Designing a minibinder for BH0655

The target is the uncharacterized HTH-type transcriptional regulator BH0655 from Halalkalibacterium halodurans.

Target sequence: MSMAEYKGKVKNIQDTPFGYTLSLIGGKWKMVIIYLLAEDQPIRFKELKRQIGTITYKTLSSQLKELEADGLVKRKEYPQVPPKVEYSLTDKAGTLLPILEELCEWGVKNQNN

Starting binder: HLTPPERALLQLKAGKATAFGLAVMQIIAQADLEALGIKDKEYIKKVHKAMKEVYFIMKKDPKISEEEVVEKYKEANQ

All structures here are computed, and every outcome comes from a prediction about the interface rather than a measurement.

What do L22F and D32H, both in helix 2, do for the starting binder?

Prediction: This design scores above the start and becomes the running best. The larger F22 rests against the target's V108, which leucine only grazed. H32 hydrogen-bonds to the backbone of target I52 and leans on T54. Binder Y55 also reaches V108, while binder K59 loses its salt bridge to target E105. Either mutation could account for the gain.

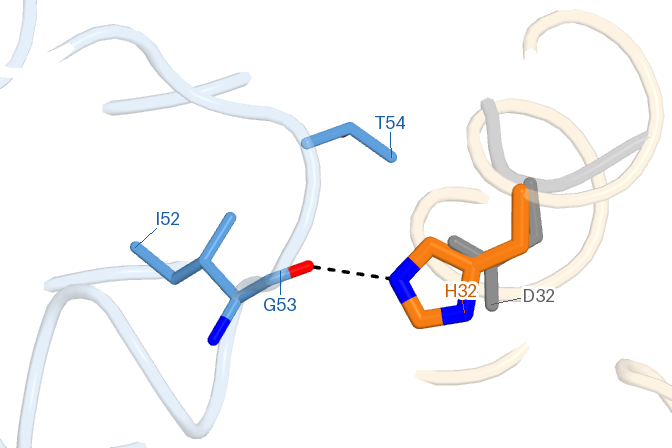
D32H near target I52, G53 and T54, with the old side chain gray, the new one orange and target residues blue. These views use one predicted model apiece and draw its polar contacts as dashes; the text counts only contacts that most of the models share.

How does the binder fare with G15H, F20W, V24M and K52N?

Prediction: It scores far below the running best and cannot be placed reliably on the target. Previously, binder F20 sat among target M31, I34, Y35, L100 and C104, with binder V24 against V32 and Y35. Larger side chains may overfill this hydrophobic patch, but no single mutation can be blamed.

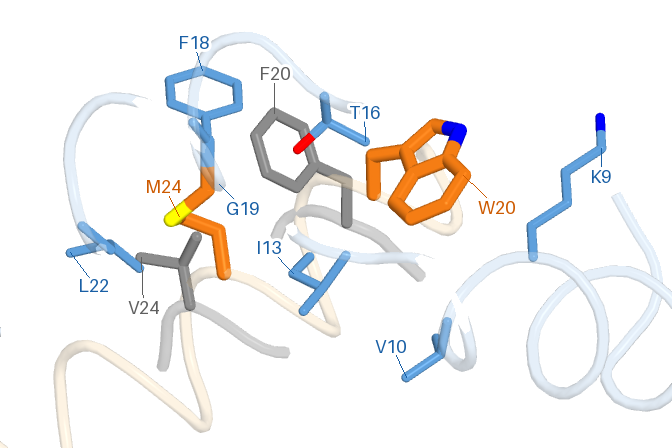
F20W and V24M, with the old binder overlaid on the new pose, beside target K9, V10, I13, T16, F18, G19 and L22.

What about T18N in a loop, with G21V, I27L and I28L in helix 2?

Prediction: The result falls far below the running best. V21 meets target Y35, and both leucines keep the isoleucines' partners, with L28 adding target I52. However, binder A19 and F20 lose their backbone hydrogen bonds to target E101. The added contacts may come at the price of unseating the start of helix 2.

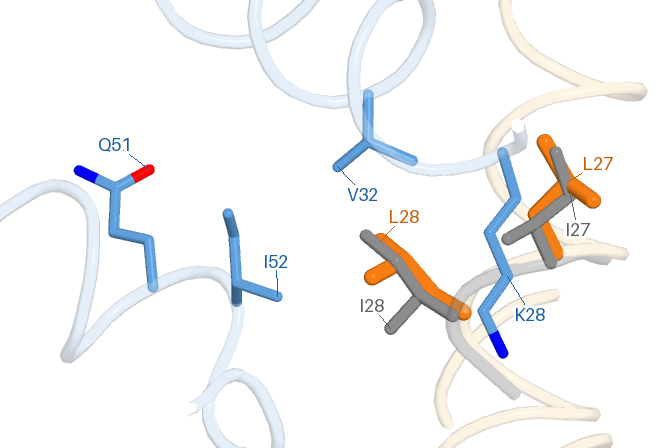
I27L and I28L beside target K28, V32, Q51 and I52.

Where do Q11R, F20M, H32E and K52L leave the design?

Prediction: They lift it above the running best, and all four carry forward. R11, in helix 1, hydrogen-bonds to the backbone of target Q51. Flexible M20 trades target M31 and I34 for L97 while keeping its backbone bond to E101. Binder E32 and L52 stay against target T54 and V108, respectively, without their predecessors' hydrogen bonds. The gain belongs to the set as a whole.

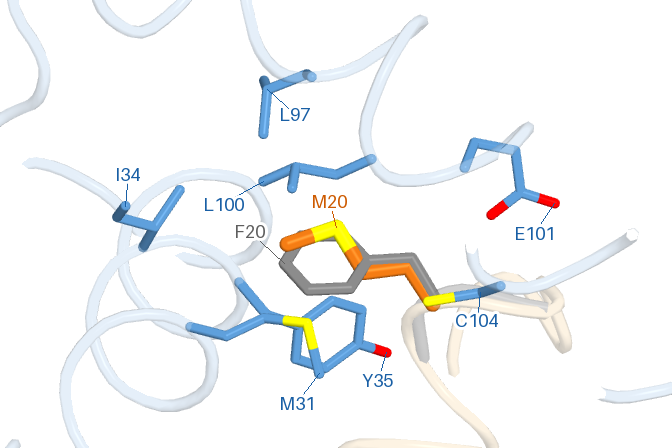
F20M among target M31, I34, Y35, L97, L100, E101 and C104.

What happens with A19K, I28L and A31L in helix 2, plus L52I in helix 3?

Prediction: This combination scores far below the running best. K19 keeps alanine's partners, but the others shift: L28 from target V32 to I52, L31 from target T54 to K28 and W29, and binder I52 from target V108 to Q111. Binder M20 also loses target L97. Added bulk and altered branching plausibly disturb a close fit.

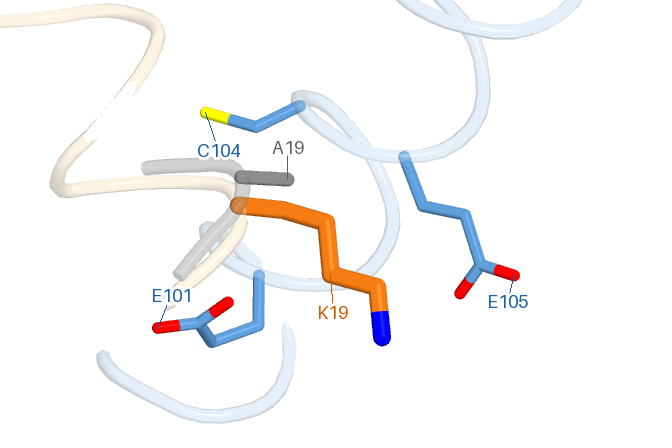
A19K beside target E101, C104 and E105.

Does I27R, alone in helix 2, make a difference?

Prediction: It scores about level with the running best and is not kept. Arginine retains contact with target K28 and V32 and adds hydrogen bonds to the backbone of G27 and K28, while binder Y55 loses target V108. Its long hydrocarbon stem may stand in for isoleucine, but the extra bonds bring no net benefit.

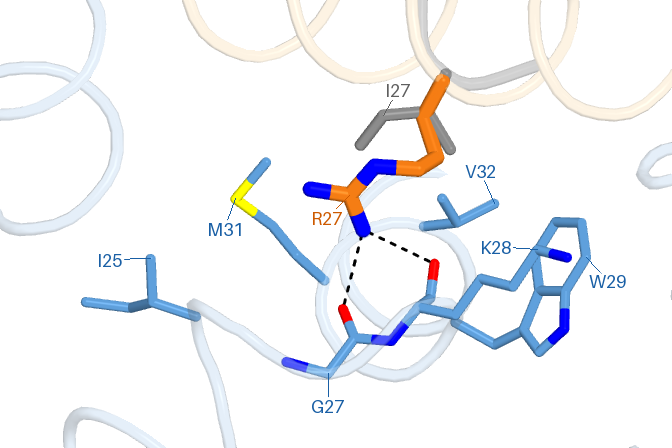
I27R beside target I25, G27, K28, W29, M31 and V32.

What comes of pairing G15H in a loop with A23F in helix 2?

Prediction: The pair scores below the running best. H15 hydrogen-bonds to target E39, and F23 presses against target M31. Meanwhile, binder F22 and L52 lose target V108, and binder E32 loses target T54. Enlarging two small residues may prop the binder away from its other footholds.

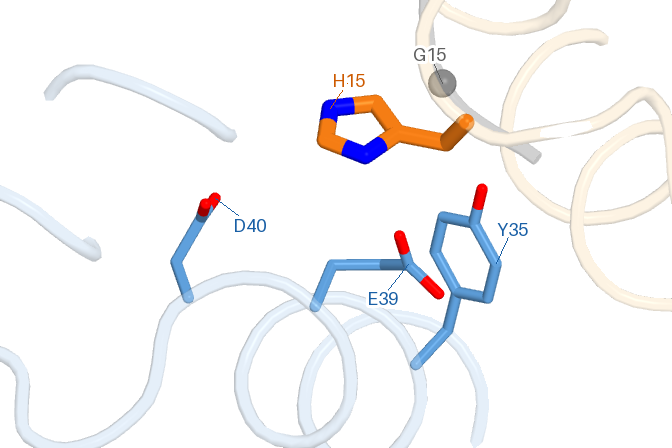
G15H near target Y35, E39 and D40.

How does R7K in helix 1 compare?

Prediction: It scores slightly above the running best and replaces it. Neither arginine nor lysine makes lasting contact with the target, and binder F22 loses its hold on target V108. The contacts do not explain this small gain.

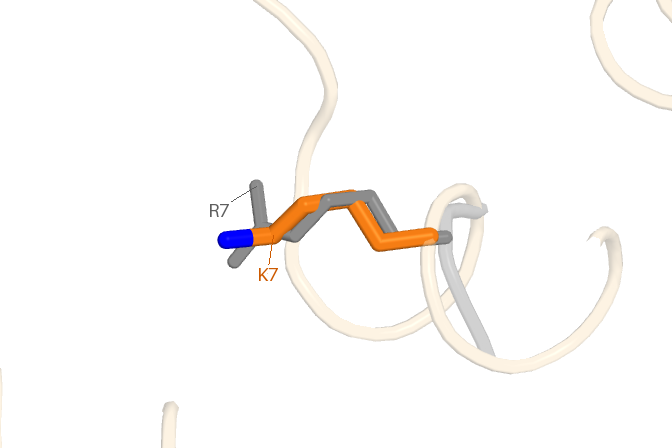
R7K, with no target residue near enough to draw.

What if M20F and E32D restore two starting residues in helix 2?

Prediction: The design scores roughly even with the running best, so M20 and E32 stay. F20 regains target M31 and I34 in place of L97 and keeps the backbone bond to E101. The shorter D32 only skims target I52 and T54. Unless the two effects cancel, the hydrophobic patch accepts phenylalanine and methionine about equally.

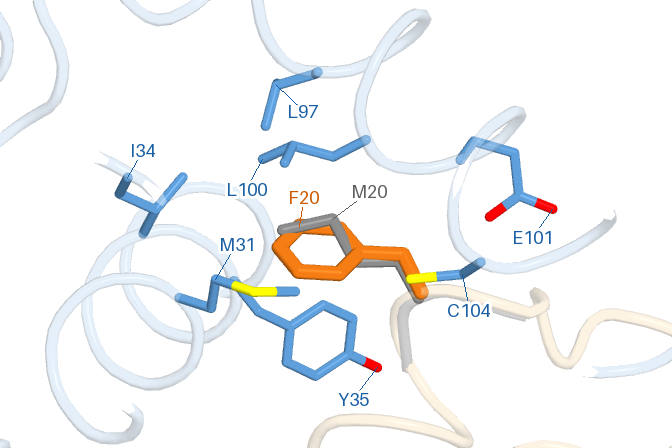
M20F among target M31, I34, Y35, L97, L100, E101 and C104.

What is the effect of F56V in helix 3?

Prediction: This mutation scores below the running best. F56 lay against target V108, whereas valine has no stable partner on the target. Target K28 also loses binder I27 and gains a salt bridge with binder E34. The likely lesson is that position 56 needs reach as well as hydrophobicity.

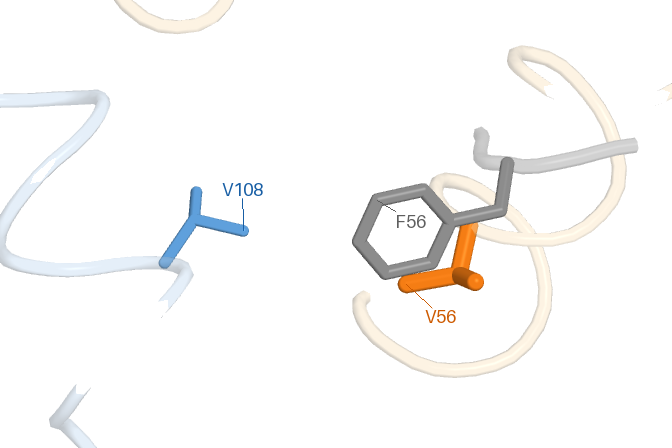
F56V near target V108.

How do L52M in helix 3, P62K in a loop, and V70I and E71K in helix 4 play out?

Prediction: They score on a par with the running best and are not carried forward. Positions 62, 70 and 71 make no sustained target contact before or after. M52 merely brushes target V108, and binder E32 loses target T54. Binder M20 and F22 pick up target I34 and V108, respectively, perhaps compensating.

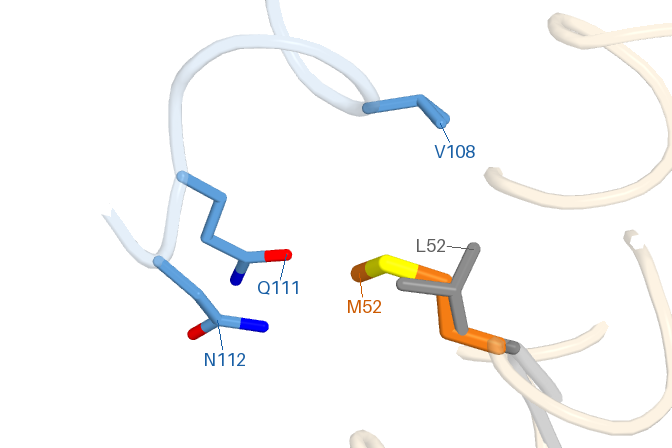
L52M near target V108, Q111 and N112.

What follows from A8L, T18S, E32Y and L52Q?

Prediction: Together they land below the running best. L8 stays clear of the target, and S18 is as peripheral as threonine was. Bulky Y32 has only glancing contact with target T54, as does polar Q52 with target V108. Loosening these sites may contribute, although the previous design tolerated similar losses, so the contacts leave the cause uncertain.

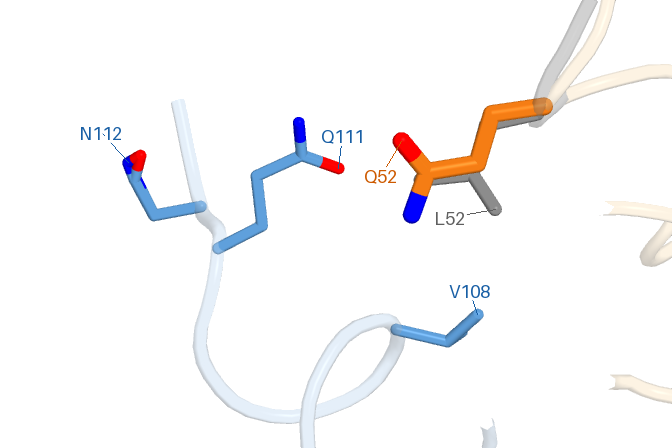
L52Q near target V108, Q111 and N112.

What does A19V do at the start of helix 2?

Prediction: It puts the design far below the running best. Valine keeps the backbone bond to target E101 and the contacts with C104 and E105, and adds packing against E101 and V108. More contact is no help here. Alanine probably suits a tight space against the target helix, and beta-branched valine is also less comfortable within a helix itself.

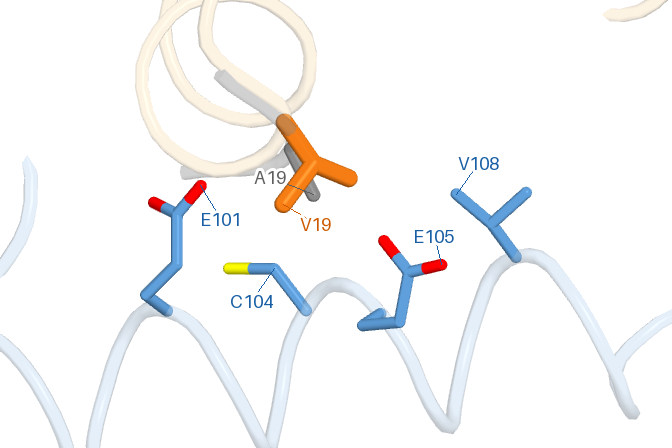
A19V beside target E101, C104, E105 and V108.

And R11N in helix 1, combined with A35H in helix 2?

Prediction: This design scores far below the running best. The shorter N11 loses the hydrogen bond to the backbone of target Q51. H35 meets target T54 as binder E32 leaves it, and binder L52 loses target V108. A new salt bridge from binder K16 to target E39 does not rescue the design. Arginine's reach may matter, but its effect is not isolated.

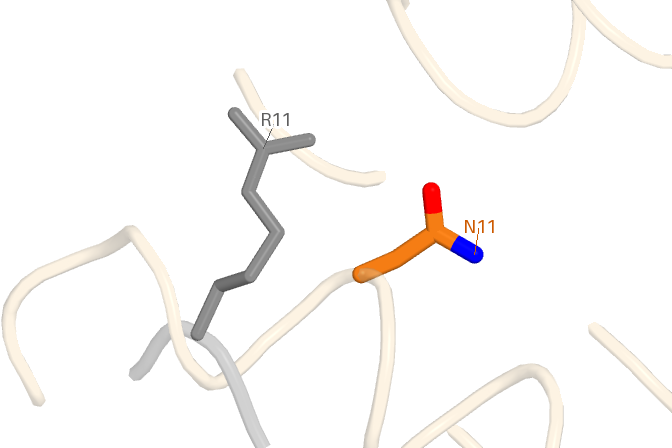
R11N, with the old binder overlaid on the new pose and no target residue near enough to draw.

The overall best design carries R7K, Q11R, F20M, L22F, D32E and K52L. It scores far above the start, and its interface is predicted with confidence.

Final binder: HLTPPEKALLRLKAGKATAMGFAVMQIIAQAELEALGIKDKEYIKKVHKAMLEVYFIMKKDPKISEEEVVEKYKEANQ

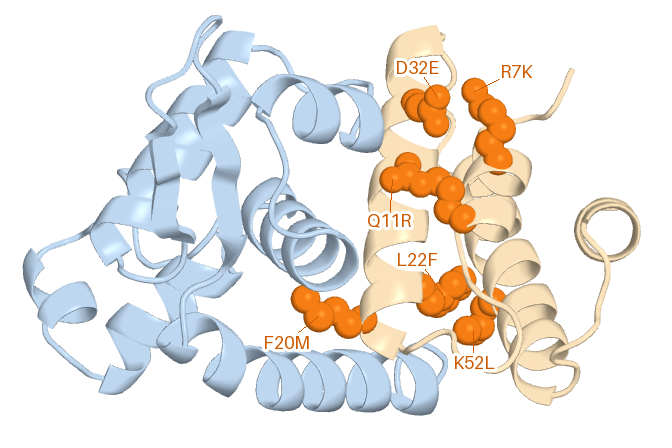
The whole final complex, with the target pale blue, the binder pale orange and side chains that differ from the start as orange spheres.

The predictions favor a binder whose helix 2 fits closely against the target's hydrophobic surface. That means a small alanine at 19 and methionine or phenylalanine at 20, both positions making backbone hydrogen bonds to target E101. Binder V24, I27 and I28 cover the area around target V32, with arginine tolerated at 27.

Around this core, the favored design places large, hydrophobic F56 and L52 against target V108, a long hydrogen-bond donor, R11, at target Q51, and E32 against target T54. Of these, only position 56 is tested alone. The predictions argue against valine at 19 or 56, and against combinations that add bulk or new contacts while dislodging the existing ones.